# Side-chain swaps in an antibody Fv against Actinomyces acylphosphatase

The starting design was an antibody Fv that sat with its VH loops against a helix of Actinomyces acylphosphatase and the segments beside it.

Target sequence: MAGPHDKRAVDVRVHGDVQGVGYRFGALRKADELDLAGWVRNESDGDVTAHLEGLGHRVESMLDWMRTGTKWSNVSRVDVEDVDVQGLEGFELG

Starting design: VH: EVQLQQSGAELVRPGALVKLSCKASGFRLRLYYIHWVKQRPEQGLEWIGRIIPYFGDIIYDPKFQGKASITADTSSNTAYLQLSSLTSEDTAVYYCAREGDGDDDEGLEYWGQGTSVTVSS VL: DIQMTQSPASLSVSVGETVTITCRASENIGDEFAWYQQKQGKSPQLLVYAASYLNDGVPSRFSGSGSGTQYSLKINSLQSEDFGNYYCQHSVKDKPWTFGGGTKLEIK

Co-folded model of the target and the binder:
């Protein structure tokens, strides 16, 4: 089990009313605050997907934010899968 | 606490150049739209332009093309407005402002205190 | 460019009155629209965004309405601290933003 200071990477799918509501900008800003690498993208089915990597406790903080999102979003479900760290630098909007 | 702290008043001669600063605190400037607004004495507000450093996007009102140059230094968390070839028409208070946290229709939620620029012969 | 026509240019009213300020856009701007208050000697302050949402901390006596090309700011039961200037603005993405000409609200 990785500790809260170990590197962790996750793939995330966010379900709900999460496009056109500032969610991706919110994610970008939160990930930047937490010094996380990865990306966030709108999907054609209305979902948002992301890849997050960084310190384990910061990844958890990001996931906590993603379960709530912005005041305009309505997040119904967040699916999380642990994946291998890719060594990405920076955080991008996809 | 979100704050925008602007540089002090400027007294300059016609034809000169001035560079005004807007230092952000409580947020990372590179991820937000920062706008500049002009207000001449006893007159209304004029939008000059905006920048978001992350994307490198800069938009000017056509009236300020060639007059204004908007830049940002993300390492100092500071936005700048440079005004060139100053005339008496440039005498005004200049504000910087930040959009809200949402998408594009949040308006200008946070404002600096303004910088007075006086162009005198 | 999108022009914002604001009226009236000035208004003298007593405390306790209800006032309405209007703004007309030269083309459809949807809800990409805001109202600002500027008190003498101060920076502008956001009152209403997205045409009808009050910014945090704005008293409920203020309300915004409208869509398309017609917008209104209503102030119920005017207070002495409401004296100052009011500006409308469109915030259409990827276009230069413009302000209305302003309304000077004077307490009689």
């Amino acid at each position: 089990m990785a500790g809260p200071h170990d590197k962790r990477a996750v793939d995330v799918r966010v379900h709900g009313d999460v496009q056109g509501v500032g969610y991706r900008f919110g994610a970008l800003r939160k990930a930047d605050e937490l010094d996380l690498a990865g990306w966030v993208r709108n999907e054609s089915d209305g979902d948002v997907t992301a890849h997050l990597e960084g310190l384990g406790h910061r990844v958890e903080s990001m996931l906590d934010w993603m379960r709530t999102g912005t005041k305009w979003s309505n997040v119904s479900r967040v699916d999380v899968e642990d994946v291998d760290v890719q060594g990405l630098e920076g955080f991008e909007l996809g | 606490e979100v704050q925008l702290q602007q540089s002090g008043a400027e007294l300059v001669r016609p034809g000169a150049l001035v560079k005004l600063s807007c230092k952000a605190s409580g947020f990372r400037l590179r991820l937000y739209y920062i706008h500049w607004v002009k207000q001449r004495p006893e007159q209304g507000l004029e939008w000059i332009g905006r920048i978001i450093p992350y994307f490198g996007d800069i938009i000017y009102d056509p009236k300020f093309q060639g007059k204004a140059s908007i830049t940002a230094d993300t390492s100092s968390n500071t936005a700048y407005l440079q005004l060139s070839s100053l005339t008496s028409e440039d005498t005004a208070v200049y504000y910087c402002a930040r959009e809200g946290d949402g998408d594009d229709d949040e308006g200008l939620e946070y404002w600096g205190q303004g910088t007075s620029v006086t162009v005198s012969s | 460019d999108i022009q914002m026509t604001q009226s009236p240019a000035s208004l003298s009213v007593s405390v306790g009155e209800t006032v309405t300020i209007t703004c007309r856009a030269s083309e459809n701007i949807g809800d990409e629209f805001a109202w600002y208050q500027q008190k003498q000697g101060k920076s502008p302050q956001l009152l209403v965004y997205a045409a009808s949402y009050l910014n945090d901390g704005v008293p409920s006596r203020f309300s915004g309405s409208g869509s398309g090309t017609q917008y209104s700011l209503k102030i119920n039961s005017l207070q002495s601290e409401d004296f100052g200037n009011y500006y409308c603005q469109h915030s259409v993405k990827d276009k230069p933003w413009t302000f209305g000409g302003g309304t000077k609200l004077e307490i009689k």

All structures were computed, and the effects on binding were predicted from them rather than measured. Numbering is sequential along each chain.

In CDR-H1, VH Arg28 formed salt bridges with target Asp32 and Asp35, and VH Arg30 also paired with Asp32. VH Leu31 nestled among target Leu28, Arg29 and Asp32, while VH Tyr32 lay against Arg29. In CDR-H2, VH Tyr54 touched target Leu28 and hydrogen-bonded to the Phe91 backbone, and VH Phe55 met target Phe25 and Leu93. CDR-H3 added hydrogen bonds to target Val21, Gly22 and Arg29. Each trial was built on, and compared with, the best design so far, called the working design.

## Trial 1: VH Arg30Ile/Tyr54Asn

In the presence of VH Arg30Ile/Tyr54Asn, predicted binding appeared diminished. Isoleucine could not replace the salt bridge to target Asp32, and asparagine lacked the ring that had covered target Leu28. Either loss may have mattered, but the variant could not be placed reliably.

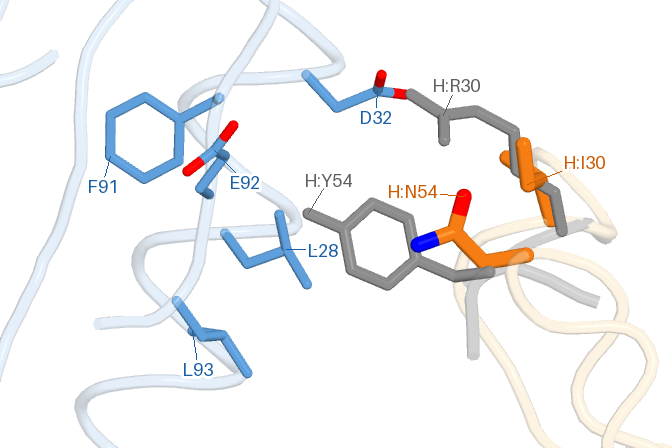
VH Arg30Ile/Tyr54Asn overlaid on the earlier pose near target Leu28, Asp32 and Phe91, with old side chains gray, new ones orange and target residues blue. Throughout, dashed lines are the polar contacts of just the one model drawn; only those that persist from model to model count as bonds in the text.

## Trial 2: VH Leu31Gln/Tyr54Val/Gly102Tyr/Asp103Tyr

Our model estimated that VH Leu31Gln/Tyr54Val/Gly102Tyr/Asp103Tyr diminished binding. No dependable pose emerged. Plausible costs included a polar glutamine where leucine had fitted against the helix, a shorter reach toward target Leu28, and bulky rings in CDR-H3.

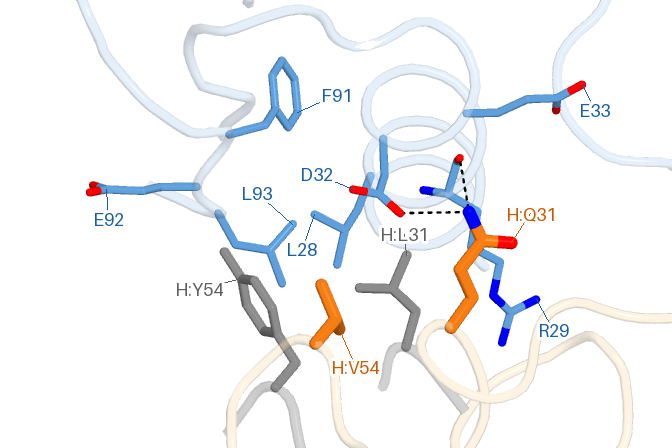
VH Leu31Gln/Tyr54Val with target Leu28, Arg29, Asp32 and Phe91.

## Trial 3: VH Leu31Ile/Asp101Met/Gly102Asp

As for VH Leu31Ile/Asp101Met/Gly102Asp, the Fv ended up binding worse in the prediction. VH residues 31 and 101 had both hydrogen-bonded to target Arg29 through their backbones, and new side chains may have disturbed that geometry. The variant's placement was too uncertain to tell.

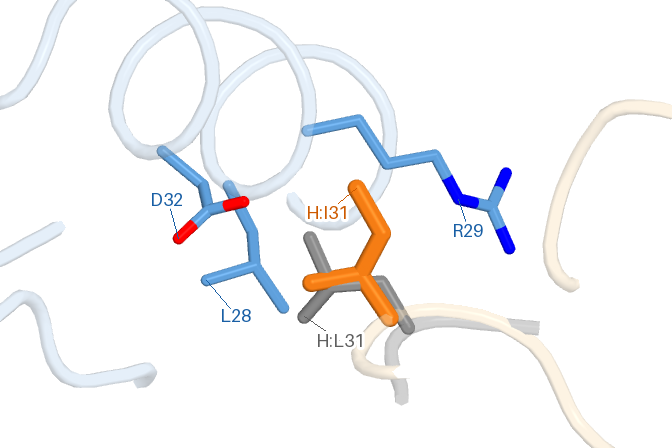
VH Leu31Ile beside target Leu28, Arg29 and Asp32.

## Trial 4: VH Asp104Thr and VL Ser91Thr

By the model's reckoning, the variant with VH Asp104Thr and VL Ser91Thr was a stronger binder than the working design. Neither position held a steady target contact before or after, so the effect was probably indirect, perhaps through loop shape. VL Tyr49 came to rest against target Lys71, while VH Tyr54 lost its hydrogen bond to target Phe91. Both swaps were kept.

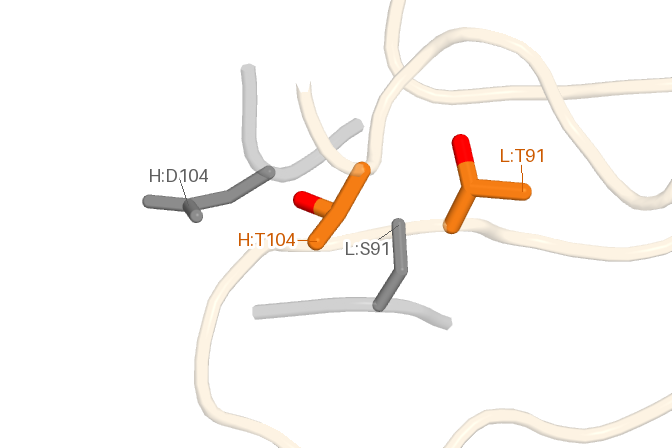
VH Asp104Thr and VL Ser91Thr, with no target residue near enough to draw.

## Trial 5: VH Arg28Met and VL Tyr49Pro

With VH Arg28Met and VL Tyr49Pro present, modelled binding appeared diminished. Methionine gave up the arginine's hold on target Asp32 and Asp35. Proline touched target Trp72 but lost the tyrosine's packing and hydrogen bond with target Lys71. VH Tyr33 reached target Phe25 and VH Tyr54 regained its bond to target Phe91, apparently too little compensation.

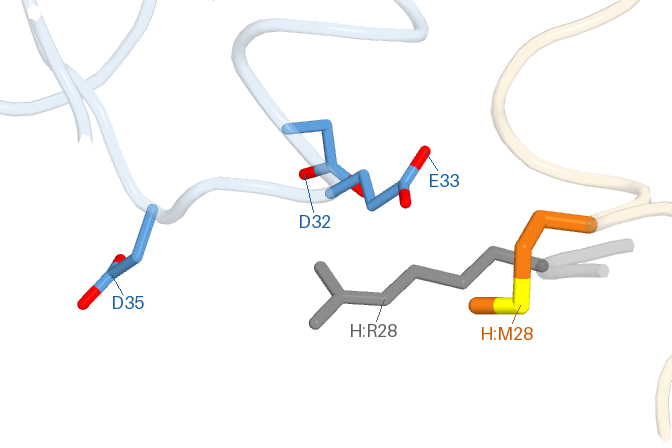
VH Arg28Met with target Asp32, Glu33 and Asp35.

## Trial 6: VH Arg28Lys/Tyr54Leu/Gly102Ala/Glu106Asp

Our model estimated that VH Arg28Lys/Tyr54Leu/Gly102Ala/Glu106Asp greatly diminished binding. Every charge was preserved, yet no convincing pose remained. Lysine may not have reproduced arginine's broad grip on the target aspartates, and the shorter VH Asp106 may have missed target Lys71, the glutamate's salt-bridge partner. The other swaps could equally have contributed.

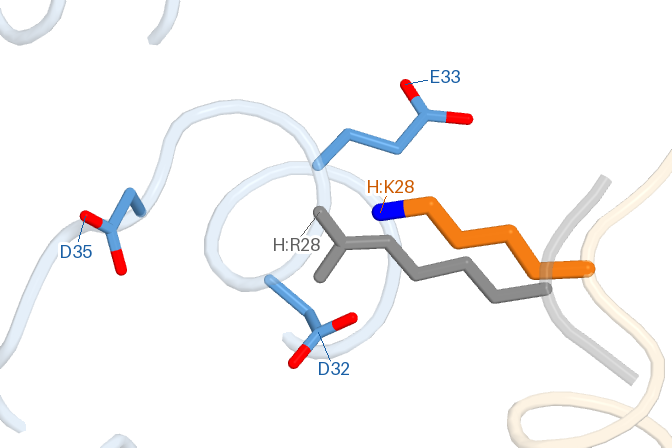
VH Arg28Lys near target Asp32, Glu33 and Asp35.

## Trial 7: VH Tyr32Trp/Gly102Asp/Asp103Gly

As for VH Tyr32Trp/Gly102Asp/Asp103Gly, the Fv ended up with better predicted binding. Tryptophan kept an aromatic face against target Arg29, a good match for a cationic side chain. Where glycine had only grazed the surface, VH Asp102 lay against target Thr70 and Lys71 and hydrogen-bonded to the latter's backbone. VH Gly103 made little contact but may have helped the loop turn.

Contacts from VH Phe55 to target Leu93 and from VH Asp101 to target Arg29 were lost. All three swaps were carried forward.

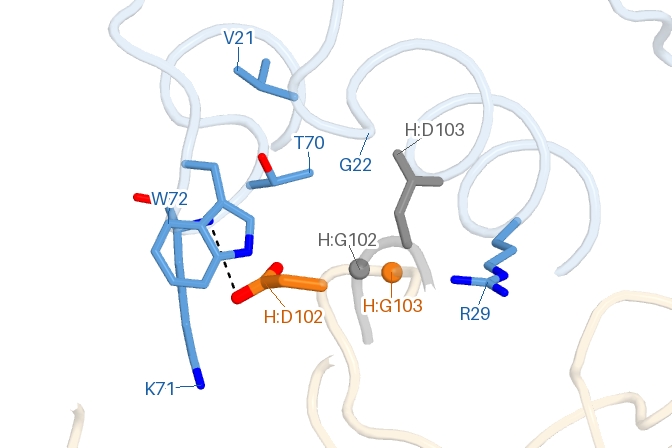
VH Gly102Asp/Asp103Gly among target Arg29, Thr70, Lys71 and Trp72.

## Trial 8: VL Ala50Arg/Asn55Ala/Asp94Asn

By the model's reckoning, the VL Ala50Arg/Asn55Ala/Asp94Asn variant was about as good a binder as the working design. Arginine leaned on target Trp72 as alanine had, and the other two positions made no lasting target contact in either form. The swaps were not kept.

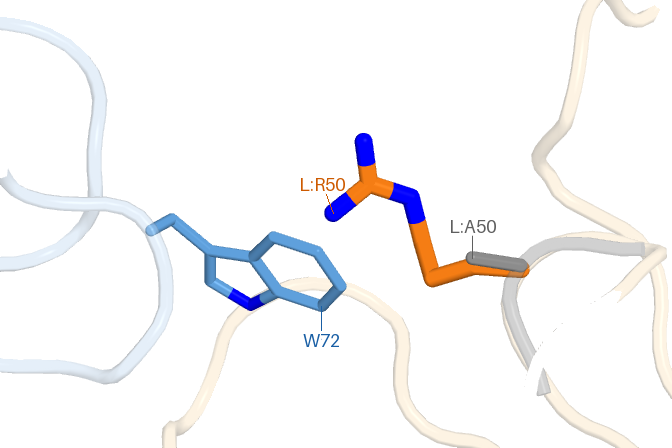
VL Ala50Arg beside target Trp72.

## Trial 9: VH Glu99Gly/Gly100Ile/Glu109Ala and VL Ala50Arg

In the presence of VH Glu99Gly/Gly100Ile/Glu109Ala and VL Ala50Arg, predicted binding appeared greatly enhanced. None of these VH positions steadily touched the target before or after. However, VH Asp102 left target Thr70 and gained packing and hydrogen bonds with target Trp72, which VL residue 50 still contacted.

Changes at the base of CDR-H3 may have repositioned its tip. Arginine can also stack favorably on tryptophan, though the same swap had brought no gain alongside those of trial 8. All four swaps entered the working design.

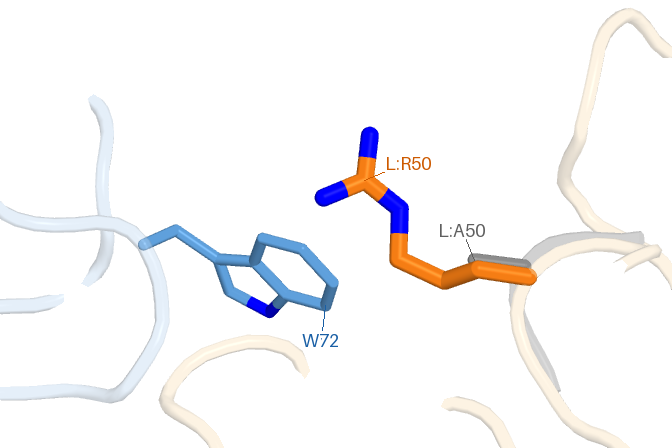
VL Ala50Arg with target Trp72.

## Trial 10: VH Arg28Ser/Gly99Glu and VL Arg50Ala

Our model estimated that VH Arg28Ser/Gly99Glu with VL Arg50Ala sharply diminished binding. Serine hydrogen-bonded to target Asp32 but could not supply the salt bridges to it and target Asp35. VL Ala50 still touched target Trp72, and VH residue 99 still had no steady contact. The lost charge pairing was the visible cost, although the two reversions may also have mattered.

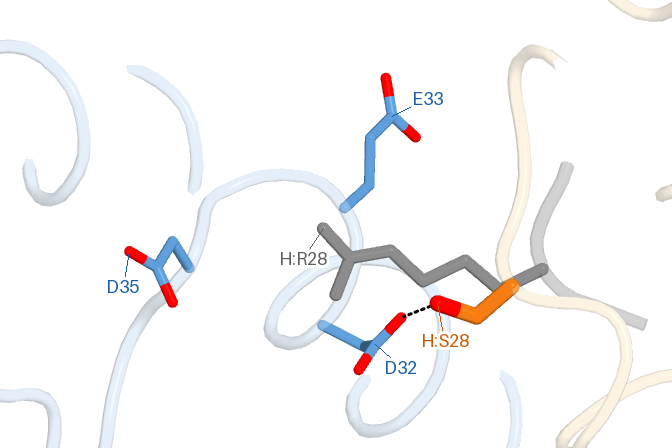
VH Arg28Ser with target Asp32, Glu33 and Asp35.

## Trial 11: VH Leu31Pro/Ile52Glu/Gly103Pro/Asp105Thr

As for VH Leu31Pro/Ile52Glu/Gly103Pro/Asp105Thr, computed binding ended up far worse. Glutamate put a charge where isoleucine had met target Phe25, threonine removed the acid paired with target Arg29, and the prolines could have distorted two loops. Without a trustworthy pose, these explanations remained inferences.

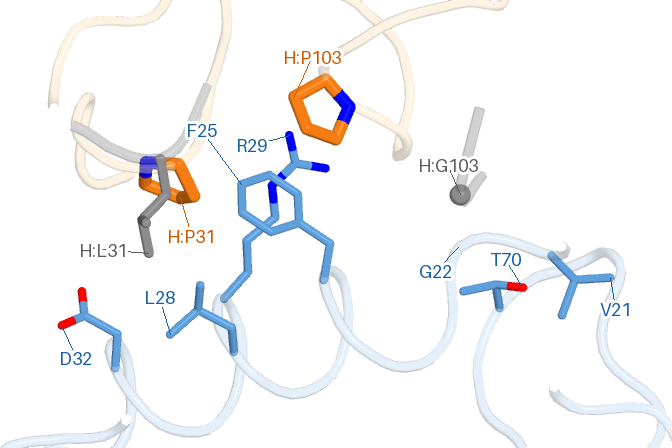
VH Leu31Pro/Gly103Pro overlaid on the earlier pose near target Gly22, Leu28, Arg29 and Thr70.

## Trial 12: VH Asp102Gly and VL Arg50Ala

By the model's reckoning, the variant with VH Asp102Gly and VL Arg50Ala was a far weaker binder than the working design. Glycine traded the aspartate's packing and hydrogen bonds at target Trp72 for a backbone bond with target Lys71, and VH Asp105 lost its salt bridge to target Arg29.

VL Ala50 stayed against target Trp72, VH Glu106 joined it there, and VH Gly103 bonded to target Arg29. These contacts seemed poor substitutes, though neither swap was tested alone.

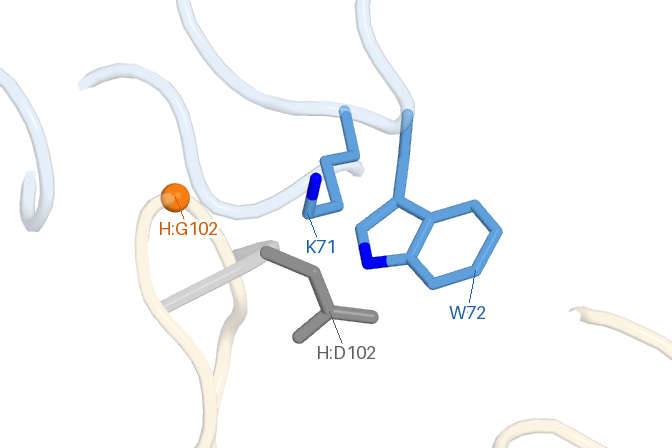
VH Asp102Gly beside target Lys71 and Trp72.

## Trial 13: VH Arg30Gly/Leu31Glu

With VH Arg30Gly/Leu31Glu present, predicted binding appeared much diminished. The swaps removed a positive partner of target Asp32 and put an acid where leucine had touched that same aspartate. Repulsion and lost nonpolar packing were likely causes, although the new contacts could not be resolved.

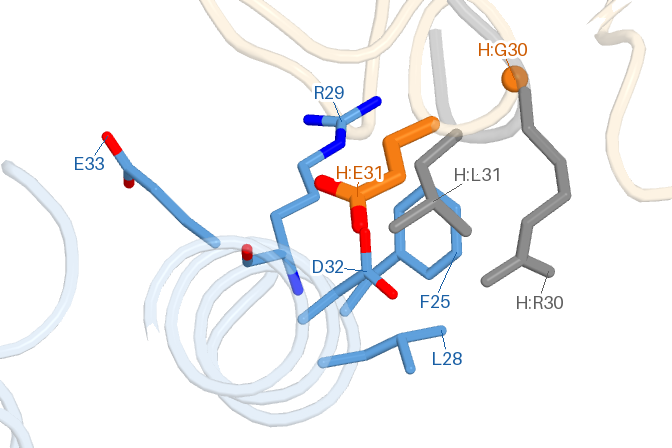
VH Arg30Gly/Leu31Glu overlaid on the earlier pose near target Leu28, Arg29 and Asp32.

## Trial 14: VH Leu31Phe/Tyr54Met/Thr104Leu and VL Tyr53Arg

Our model estimated that VH Leu31Phe/Tyr54Met/Thr104Leu with VL Tyr53Arg severely diminished binding. The Fv had no well-defined placement. Phenylalanine may have been too bulky for the leucine's niche, and the swaps removed the rings of VH Tyr54, which had covered target Phe25 and Leu28, and VL Tyr53, which had flanked target Trp72.

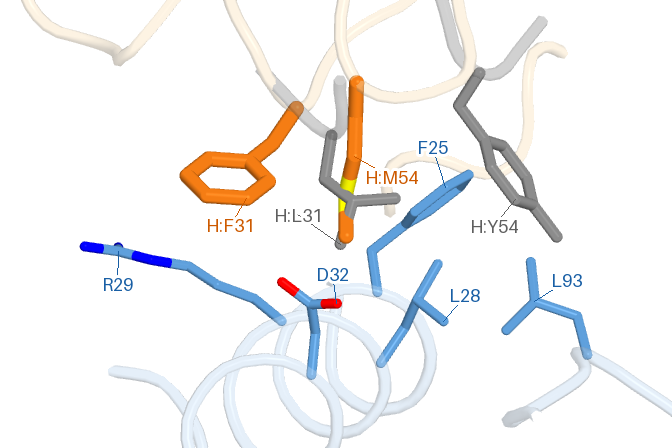
VH Leu31Phe/Tyr54Met with target Phe25, Leu28, Arg29 and Asp32.

## Trial 15: VH Arg30Tyr/Gly103Ser/Thr104Lys and VL Tyr53Pro

As for VH Arg30Tyr/Gly103Ser/Thr104Lys and VL Tyr53Pro, the Fv ended up binding far worse in the model. Its pose was uncertain, but losing the salt bridge to target Asp32 and the ring beside target Trp72 probably hurt. VH residues 103 and 104 had only brushed the target, so their swaps may have acted through loop shape.

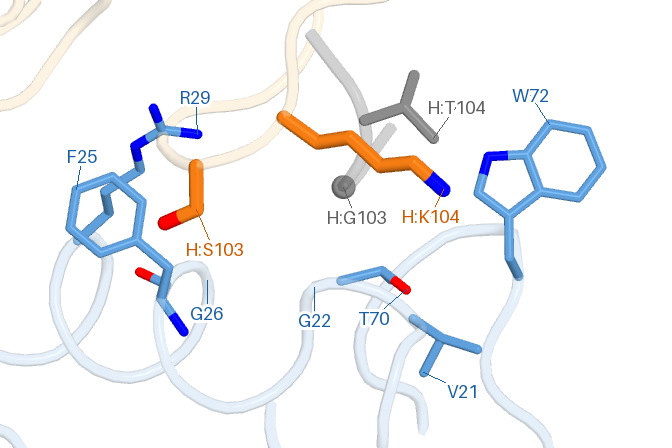
VH Gly103Ser/Thr104Lys overlaid on the earlier pose near target Val21, Gly22, Thr70 and Trp72.

## Trial 16: VH Ile52His and VL Tyr49Trp/Arg50Leu

By the model's reckoning, the variant with VH Ile52His and VL Tyr49Trp/Arg50Leu was a much weaker binder than the working design. The old side chains had rested on target Phe25, Lys71 and Trp72, respectively. Changes in shape and polarity may have spoiled those fits, but no reliable structure showed which.

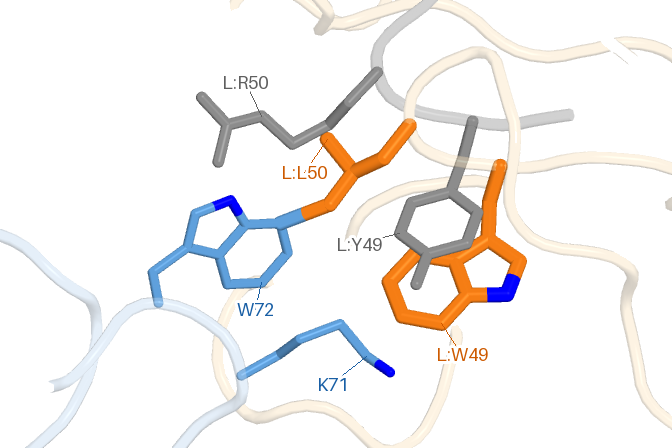
VL Tyr49Trp/Arg50Leu near target Lys71 and Trp72.

## Trial 17: VH Arg28Ser/Gly99Glu/Ala109Leu and VL Arg50Ala

In the presence of VH Arg28Ser/Gly99Glu/Ala109Leu and VL Arg50Ala, predicted binding appeared greatly diminished. Serine lost the salt bridges and scarcely reached target Asp32. Target Trp72 gained contact with VH Thr104 but lost its packing with VL residue 50 and VH Asp102, along with the latter's backbone hydrogen bond. VH residues 99 and 109 still made no steady contact, so any effect of theirs was presumably indirect.

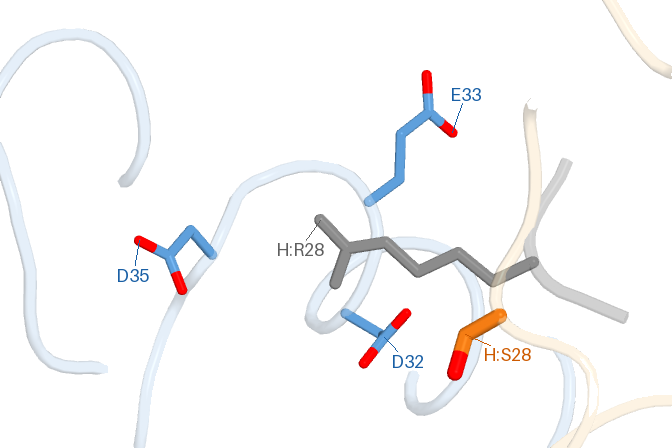
VH Arg28Ser beside target Asp32, Glu33 and Asp35.

## The final design and what the target wants

The best design came from trial 9 and carried VH Tyr32Trp/Glu99Gly/Gly100Ile/Gly102Asp/Asp103Gly/Asp104Thr/Glu109Ala and VL Ala50Arg/Ser91Thr. It was predicted to bind far better than the start, with a confidently modelled interface.

Final design: VH: EVQLQQSGAELVRPGALVKLSCKASGFRLRLWYIHWVKQRPEQGLEWIGRIIPYFGDIIYDPKFQGKASITADTSSNTAYLQLSSLTSEDTAVYYCARGIDDGTDEGLAYWGQGTSVTVSS VL: DIQMTQSPASLSVSVGETVTITCRASENIGDEFAWYQQKQGKSPQLLVYRASYLNDGVPSRFSGSGSGTQYSLKINSLQSEDFGNYYCQHTVKDKPWTFGGGTKLEIK

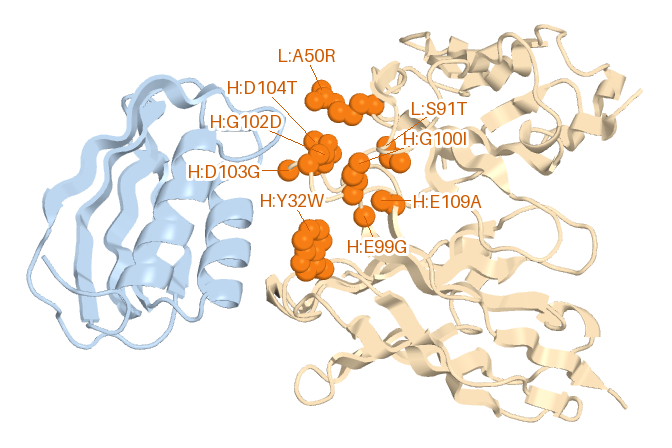
The final complex, with the target pale blue, the binder pale orange and side chains that differ from the start as orange spheres.

Along the target helix, the predictions favored arginines at VH 28 and 30 facing the acidic patch of target Asp32 and Asp35, with leucine at VH 31. Target Arg29 was matched by an aromatic ring at VH 32 and an acid at VH 105. Target Phe25 and Leu28 suited the nonpolar surfaces of VH Ile52, Tyr54 and Phe55.

At the target's Lys71 and Trp72 loop, the predictions favored VH Asp102 together with VL Tyr49, Arg50 and Tyr53. Context seemed important, since that aspartate also appeared in a weaker predicted variant. It fared best with Gly99, Ile100, Gly103, Thr104 and Ala109 in a less acidic CDR-H3.

Because swaps always came in groups, individual preferences remained inferences. On that footing, the predictions argued against removing the CDR-H1 arginines, replacing VH Leu31 or Tyr54 even with other hydrophobic residues, putting acids at the nonpolar contacts, and introducing prolines at the interface.